# Substitutions in a nanobody against a winged helix-turn-helix protein

A tryptophan sits at the end of a helix in the target, a winged helix-turn-helix domain-containing protein from Thermoplasmata. Its broad indole ring lies between an isoleucine and the glycine that opens the next loop, and the starting nanobody gathers around it. All structures and binding outcomes here are computed predictions, with no affinity measurements behind them.

Target: MKKKGKTFVLGNTNLTEEVGTNAGKIWKTLNIWGELDLPNLAKLADLNDKELFTALGWLAREDKVESDPSLRKWRLK

Starting nanobody: EVQLQESGGGLVQAGGSLRLSCAASGSTFSIKRTGWYRQAPGKQREVVAVINSSGKTKYVDSVKGRFTISRDNAKNTVYLQMNSLKPEDTAVYYCNVQYDLRNSGSEWGKGTLVTVSS

This is the structural model for those sequences.
């Protein structure tokens, strides 16, 4: 039965590439719309919560975004 | 520093039109983006449309084809033409400018009420 290798031997699955792509979506969204709260950012970037937060973390690590103290509104630096 | 004055709100029947104006005064050099936002009773403020310094526009899906944002640089005024209005467009409409400066915030107008009756 081939389940033994299929789930664990996927081809070009790259978490870093996926997070980087989602970060690009957020950057583009903030560049177009400006400062957005999380619900509007998720909707306009077409990302679910997990995709949104991991990609925001990526951008924050790169010093490309900033947020208000409550971490509810986000904008490009 | 920029001061914003909105005008053009009012009561209109469904299917009607209104044109909102946002006049900016003060130091307008650094404005990167101007937008219209709205807040319906009991809801969060949401973005409606934006126009950037090069004139490129974007709209949320719920208003595409009905609303048009435009700018008159000579008057430092941004407009929102609202056609085919629906009761769900009822809200206080706010103008917002965002600056091109690092760490710069934004400025908000005081809002203008749009009421669309059925």
């Amino acid at each position: 039965m081939k389940k033994k290798g299929k789930t664990f031997v996927l081809g070009n699955t790259n978490l870093t590439e996926e997070v980087g792509t989602n970060a690009g979506k957020i950057w583009k969204t903030l560049n177009i719309w400006g400062e957005l709260d999380l619900p509007n950012l998720a909707k306009l970037a077409d990302l679910n919560d997990k995709e949104l937060f991991t990609a925001l973390g990526w951008l924050a690590r790169e010093d490309k975004v900033e947020s208000d103290p409550s971490l509810r509104k986000w904008r490009l630096k | 520093e920029v001061q914003l004055q909105e005008s053009g709100g009012g009561l209109v029947q469904a299917g009607g039109s209104l044109r909102l104006s946002c006049a900016a005064s003060g130091s307008t050099f650094s404005i990167k983006r101007t937008g219209w936002y709205r807040q319906a009773p009991g809801k969060q403020r949401e973005v409606v449309a934006v126009i950037n310094s090069s004139g490129k526009t974007k709209y949320v899906d719920s208003v595409k084809g009905r609303f048009t944002i435009s700018r008159d640089n000579a008057k430092n005024t941004v407009y929102l033409q609202m056609n085919s209005l629906k009761p769900e467009d009822t809200a206080v409409y706010y103008c917002n400018v965002q600056y091109d400066l690092r760490n710069s915030g934004s400025e908000w107008g005081k809002g203008t009420l749009v009421t669309v009756s059925s």

Numbering runs sequentially along each chain and follows no antibody scheme. The tryptophan is target W33, not to be confused with nanobody R33, which lies against it along with nanobody V47, V50, K58 and V60. Every substitution is in the nanobody. Each candidate is built on and compared with the template, the best design so far, which is initially the starting nanobody.

## R33M/Q98H

R33 in CDR1 hydrogen-bonds to the backbone of target N31 and I32 and rests against I32, W33 and G34. Q98 in CDR3 touches target G34 and bonds to the E35 backbone.

The pair is predicted to impair binding, and no reliable pose emerges. Methionine cannot donate arginine's hydrogen bonds, a plausible cost, though the histidine may also contribute.

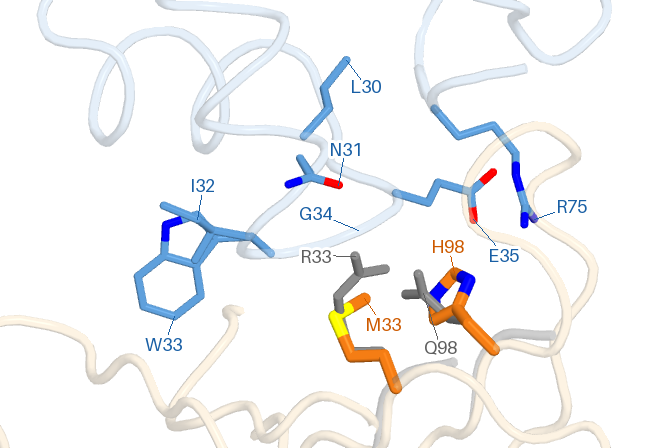
R33M/Q98H overlaid on the template's pose near target N31 through E35, with old side chains gray, new ones orange and target residues blue. The close-ups each come from a single predicted structure, whose polar contacts are dashed; some don't hold up in repeat predictions, and the text doesn't count them.

## Q98R/N103T

Both positions are in CDR3, where Q98 bonds to the backbone of target E35 and N103 grazes target E66.

This candidate ranks worse and cannot be placed with confidence. The longer arginine may fit poorly in this template, but its effect is not separable from the threonine's.

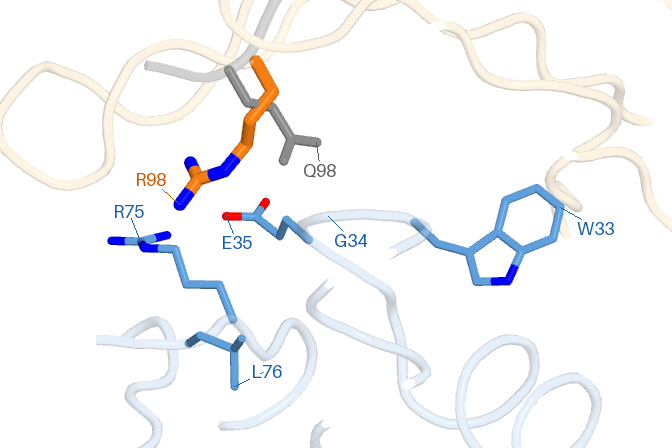
Q98R beside target W33, G34, E35 and R75.

## V50P/N103F

V50 in CDR2 lies against target I32 and W33, while N103 only brushes target E66.

Predicted binding is essentially unchanged, and the template stays. The pose shifts: P50 meets target W33 and L44, nanobody V47 leaves W33 for N40 and L44, and nanobody K56 reaches I32. F103 finds no lasting partner. Compact, nonpolar proline seems tolerable here, with gained contacts perhaps offsetting lost ones.

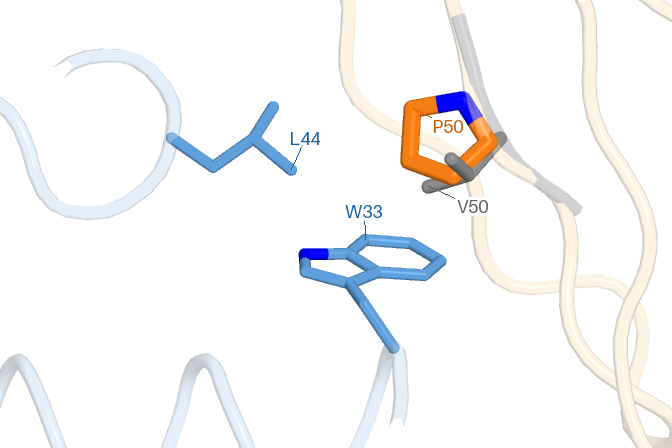
V50P with target W33 and L44, the old nanobody overlaid on the new pose.

## Q98R/S104E

Q98 contacts target G34 and E35, and S104, also in CDR3, is in marginal contact with target R75.

The modelled interface deteriorates, leaving no dependable pose. Glutamate might complement target R75, but no net benefit appears. Q98R has now fared poorly with two different partners, which casts suspicion on it in this template.

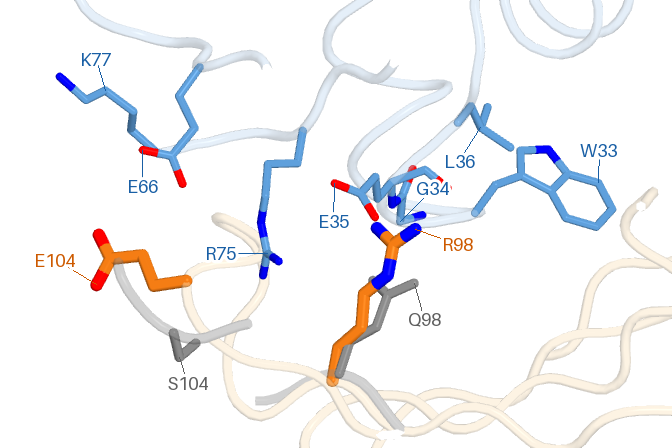
Q98R/S104E on the template's pose, near target W33, E35, E66 and R75.

## R33E/V50I

R33 bonds to the backbone of target N31 and I32, and V50 sits against target I32 and W33.

Predicted binding is weaker, and the pose is uncertain. The end of a helix exposes carbonyl oxygens, which suit a positive hydrogen-bond donor and probably disfavor glutamate. Isoleucine's extra carbon may add crowding.

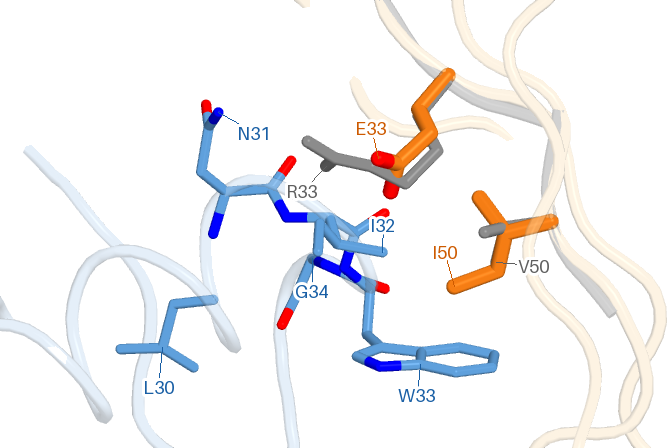
R33E/V50I on the template's pose, beside target N31, I32, W33 and G34.

## K58L/L101R

K58 in CDR2 lies across target I32 and W33. L101 in CDR3 has no consistent contact with the target.

The pair is predicted to improve binding and becomes the template. In a shifted pose, L58 meets target T29 and I32, while R101 remains unengaged. Nanobody R33 trades its backbone bond to target N31 for one to W33. Nanobody V47 moves from W33 to N40, E46 reaches target K43, and Q98 leaves G34. Leucine probably suits this largely nonpolar helix face better than a charged lysine, although neither substitution is tested alone.

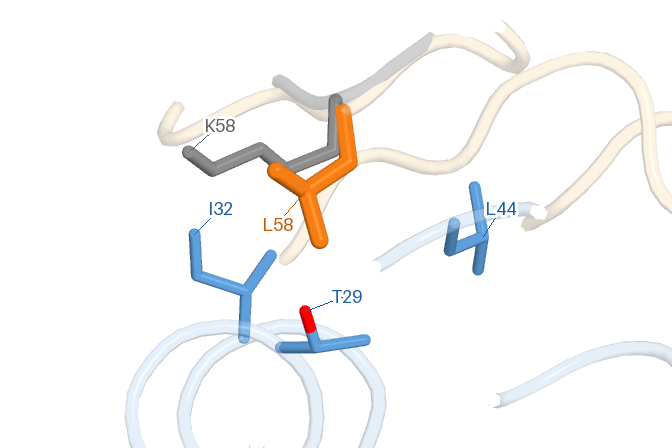
K58L with target T29, I32 and L44, the old nanobody overlaid on the new pose.

## T34S/Q98G

T34 in CDR1 just reaches target W33. Q98 now rests on that ring and keeps its bond to the E35 backbone.

These substitutions are predicted to diminish binding. S34 still skims W33, but G98 has no steady partner. Nanobody R33 also loses its bond to target I32, and nanobody E46 leaves K43. Removing the side chain at 98 likely takes away an anchor on the target loop.

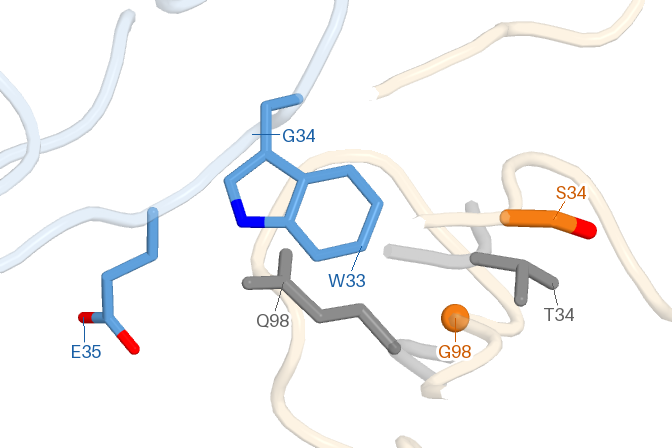
T34S/Q98G beside target W33, G34 and E35.

## V50I/Y59S

In the current pose, V50 sits against target W33 and L44, and Y59 in CDR2 lightly touches L44.

The candidate ranks worse, with no trustworthy pose. As with the earlier V50I candidate, added bulk beside the indole may be responsible. Losing the tyrosine could also disturb the nanobody's own packing.

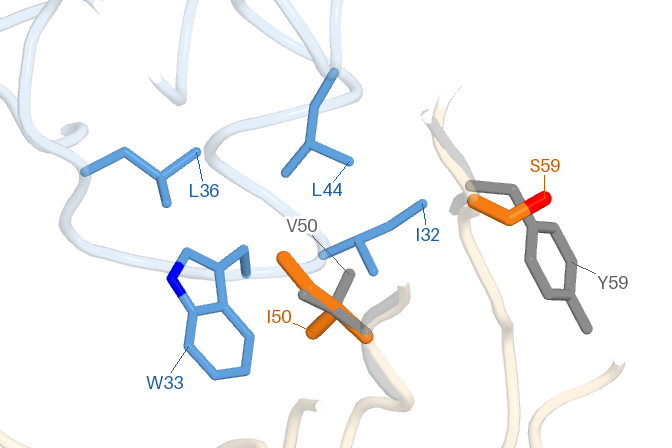
V50I/Y59S on the template's pose, near target I32, W33 and L44.

## Y59W/N96H

Y59 grazes target L44, and N96 in CDR3 grazes target W33.

Predicted binding is far weaker, and the complex is not modelled with confidence. Such light contacts do not explain so large a drop, though both replacements are bulkier and may lack room.

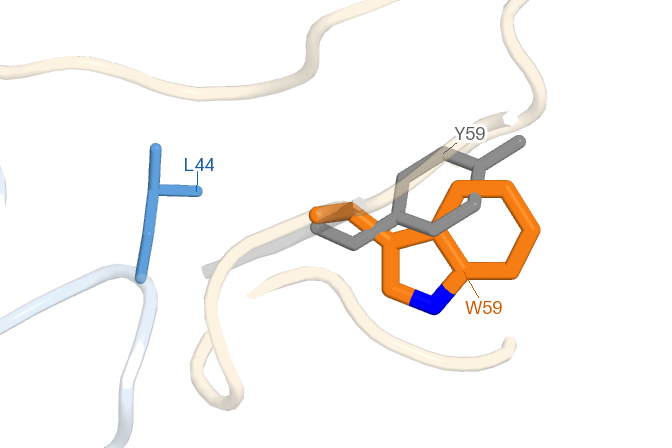
Y59W on the template's pose, next to target L44.

## N52D/R102T

N52 in CDR2 rests on target I32. R102 in CDR3 lies against target R75, bringing like charges together.

The pair is predicted to impair binding and yields no reliable pose. Any relief of repulsion at 102 may be outweighed by placing a charged aspartate against the nonpolar I32.

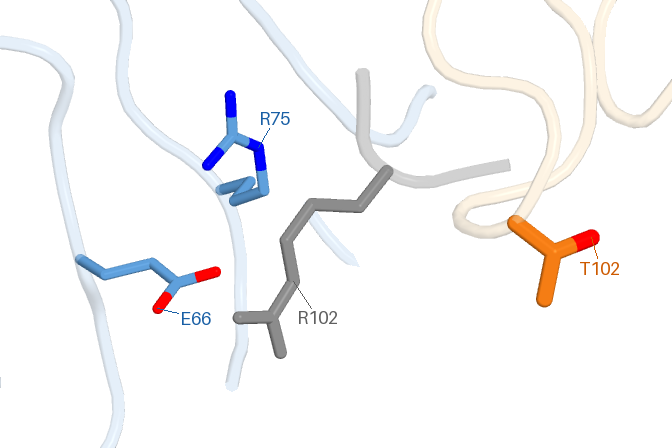
R102T on the template's pose, near target E66 and R75.

## T34I/V50L

T34 has slight contact with target W33, while V50 fits against target W33 and L44.

The modelled interface deteriorates, and the pose is left in doubt. Both side chains grow, so crowding is a reasonable guess. Position 50 has now accepted proline but fared poorly in each pairing with a larger aliphatic residue.

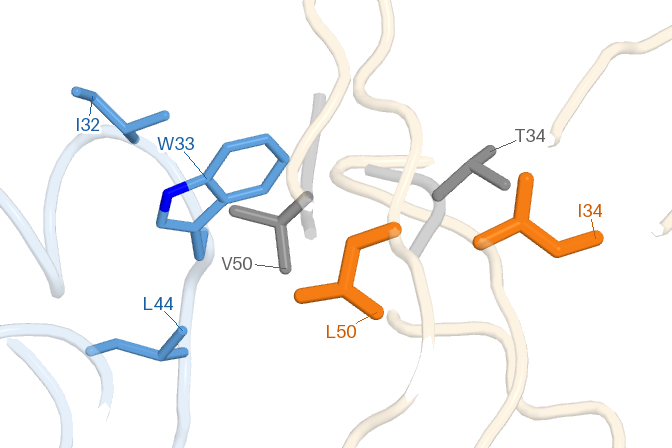
T34I/V50L beside target I32, W33 and L44.

## R33F/R102S

R33 bonds to the backbone of target I32 and W33 and also touches G34. R102 sits against the like-charged target R75.

This candidate ranks far worse and has no convincing pose. Phenylalanine could stack on a tryptophan, but its ring cannot donate hydrogen bonds to the backbone, which is a likely cost.

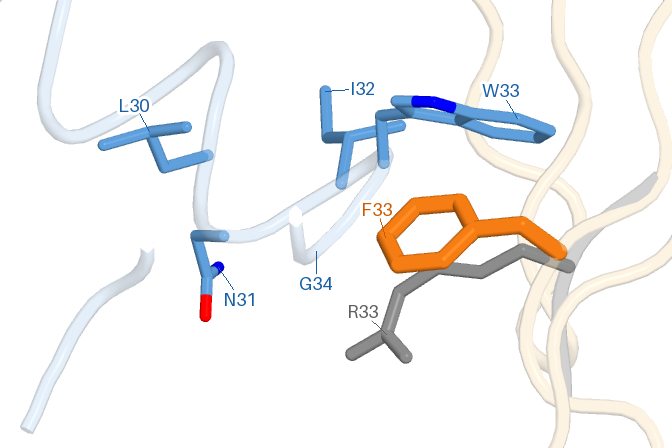
R33F on the template's pose, beside target N31, I32, W33 and G34.

## T34F/R102S

T34 skims target W33, and R102 adjoins target R75.

Predicted binding is weaker, again without a dependable pose. A phenyl ring may be too large for position 34. R102S is shared with the previous candidate, so it remains a possible cause as well.

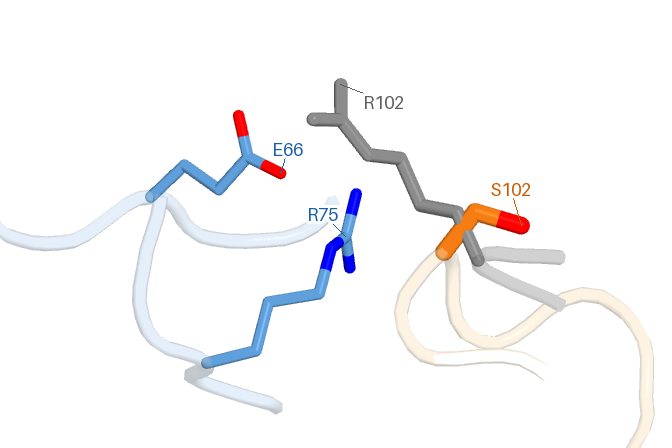
R102S near target E66 and R75.

## T34V/Q98R

T34 sits at the edge of target W33, while Q98 rests on that ring and bonds to the E35 backbone.

The modelled interface improves, and this candidate becomes the template. V34 still only skims W33. R98 lies on the ring and bonds to the backbone of both W33 and E35. Nanobody R33 regains its bond to target N31, and nanobody R101 forms a main-chain hydrogen bond with E35. Contacts from R33 to target G34 and from nanobody E46 to target K43 drop out.

Arginine offers more donors than glutamine, which plausibly suits this loop. Its earlier poor showings suggest that it needs the shifted pose, the valine or freedom from its previous partners. Valine keeps threonine's size and branching, unlike the other replacements at 34.

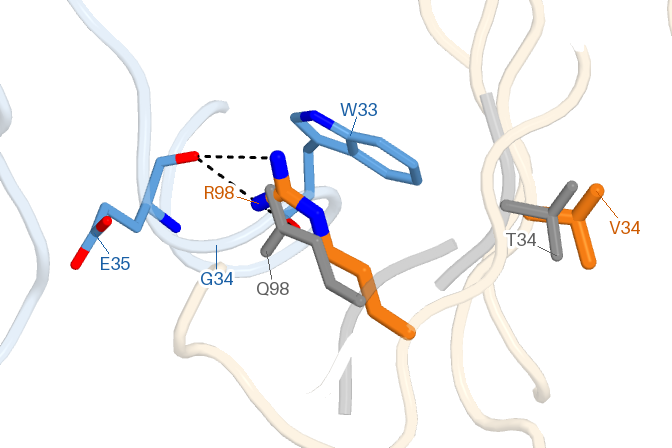
T34V/Q98R beside target W33, G34 and E35.

## K56E/R102S

K56 in CDR2 touches target I32. R102 now forms a salt bridge with target E66 while still lying against R75.

Together they are predicted to boost binding, and both are carried forward. E56 keeps the I32 contact, S102 just brushes target E35, and nanobody L58 and V60 gain contact with target L44. Relief from R75 and fuller nonpolar packing may outweigh the lost salt bridge. The result also suggests that R33F and T34F were the main liabilities in the earlier R102S candidates, although the template differs.

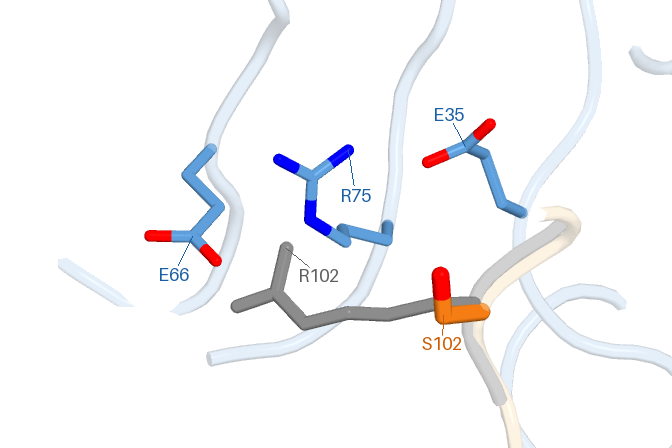
R102S with target E35, E66 and R75.

## R33D/T57G

R33 bonds to the backbone of target N31 and I32 and lies on W33. T57 in CDR2 makes marginal contact with I32.

The pair is predicted to impair binding severely, and no reliable pose is found. Aspartate is short and negative, probably a poor match for backbone carbonyls. Glycine may also loosen CDR2.

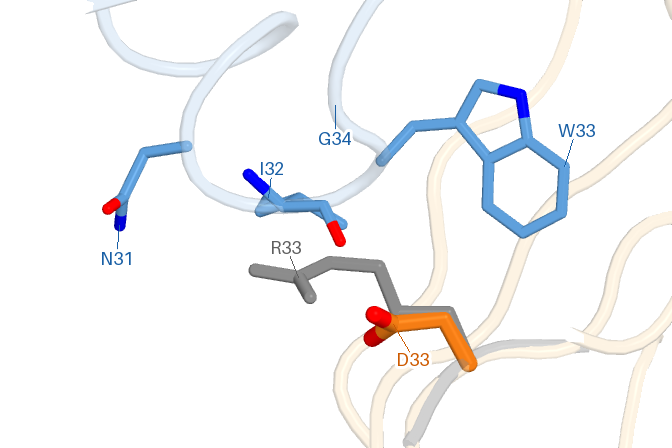
R33D on the template's pose, beside target N31, I32, W33 and G34.

## N103T/S106D

N103 now brushes target E35, and S106, farther along CDR3, has no steady partner on the target.

Predicted binding is stronger, making this the new template. T103 hydrogen-bonds to target E35, nanobody R101 adds a bond to the target N31 backbone, and D106 stays unengaged. The threonine hydroxyl seems well placed for E35, though an indirect effect of D106 is possible. N103T fared poorly alongside Q98R in the starting design, where position 103 was near target E66, so context probably matters.

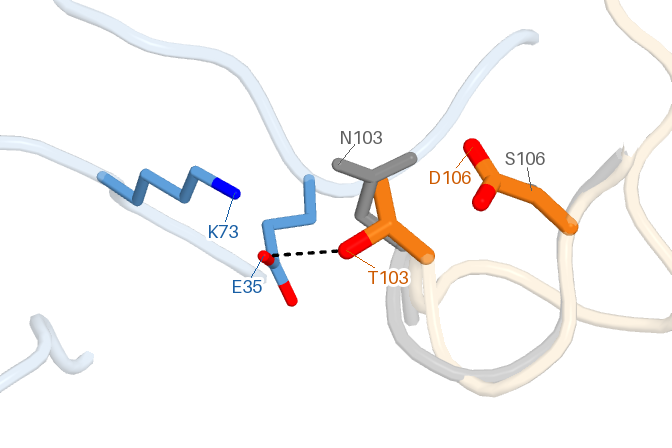
N103T/S106D with target E35 and K73.

## L58Y/Y59D

L58 nestles against target T29, I32 and L44, and Y59 grazes L44.

The modelled interface deteriorates sharply, and the nanobody adopts a different pose. Y58 lies on target I32 and W33, having left T29 and L44, while D59 barely reaches W33. Tyrosine may be too large for leucine's niche, and the new charge at 59 may add to the disruption.

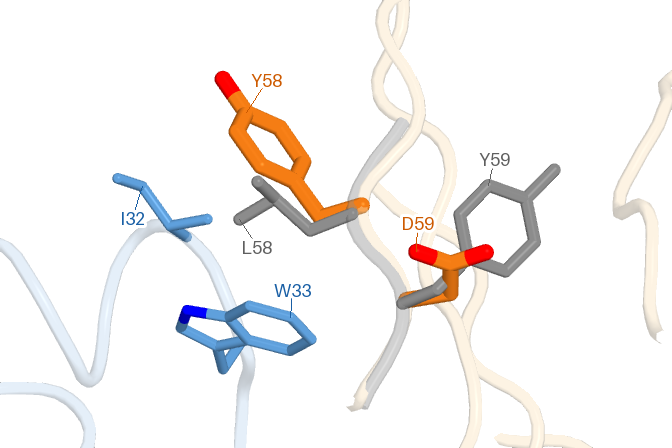
L58Y/Y59D near target I32 and W33, the old nanobody overlaid on the new pose.

## R33G/L58F

R33 bonds to the backbone of target N31, I32 and W33 and rests on the indole. L58 contacts target T29, I32 and L44.

The candidate ranks far worse and cannot be placed with confidence. Glycine removes the side chain that caps the helix, and phenylalanine puts another ring at 58. Either could account for the drop.

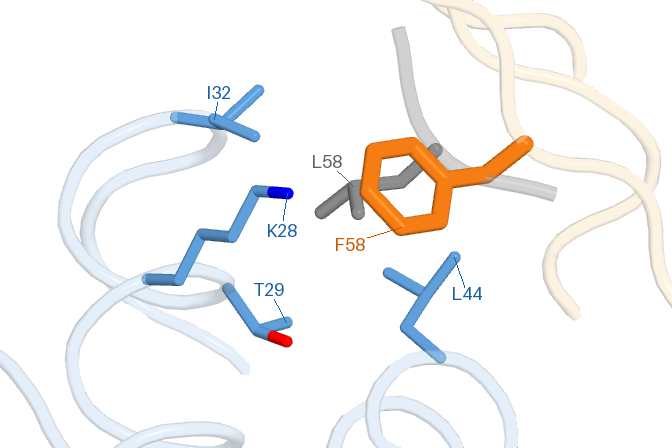
L58F among target K28, T29, I32 and L44.

## The final design

The best design overall is the template formed by N103T/S106D, which carries T34V/K56E/K58L/Q98R/L101R/R102S/N103T/S106D relative to the start. Its predicted binding is far stronger than the starting nanobody's, and its interface is modelled with confidence.

Final nanobody: EVQLQESGGGLVQAGGSLRLSCAASGSTFSIKRVGWYRQAPGKQREVVAVINSSGETLYVDSVKGRFTISRDNAKNTVYLQMNSLKPEDTAVYYCNVRYDRSTSGDEWGKGTLVTVSS

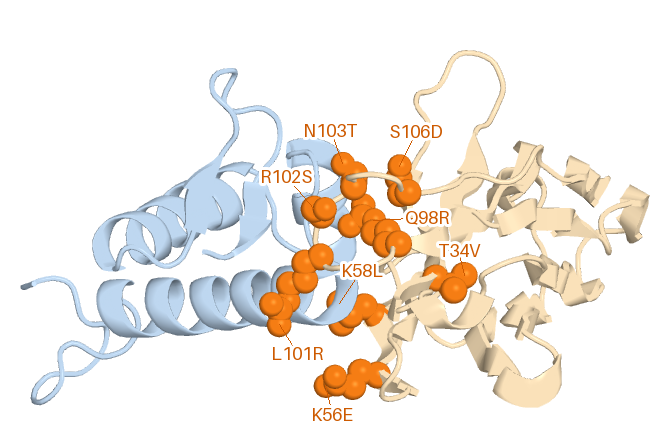
The whole final complex, with the target pale blue, the nanobody pale orange and side chains that differ from the start as orange spheres.

## What this target wants from a binder

The predictions favor surrounding target W33 while hydrogen-bonding to the backbone around it. Nanobody R33 and R98 do both jobs, and nanobody Y37, V50 and N96 also contact the tryptophan, Y37 with a hydrogen bond. Nanobody R101 engages target N31, G34 and E35, and T103 offers a hydroxyl to E35. Long, positive donors appear to suit this helix end and loop, although arginine at 98 and threonine at 103 help only in later templates.

On the neighboring surface of target T29, I32 and L44, the models favor modest aliphatic side chains, with leucine at nanobody position 58 and valine at 50. Nanobody N52 and E56 border I32. Framework V47 and V60 also cover L44, and nanobody E46 forms a salt bridge with target K43, though none of these framework positions is varied. Nanobody position 34 seems to prefer valine's size, and serine at 102 avoids a like-charge contact with target R75.

The predictions argue against replacing nanobody R33, removing the side chain at 98, enlarging 34 or 50, placing an aromatic ring at 58 or disturbing Y59. Every substitution comes in a pair, so these preferences are inferred from patterns across candidates.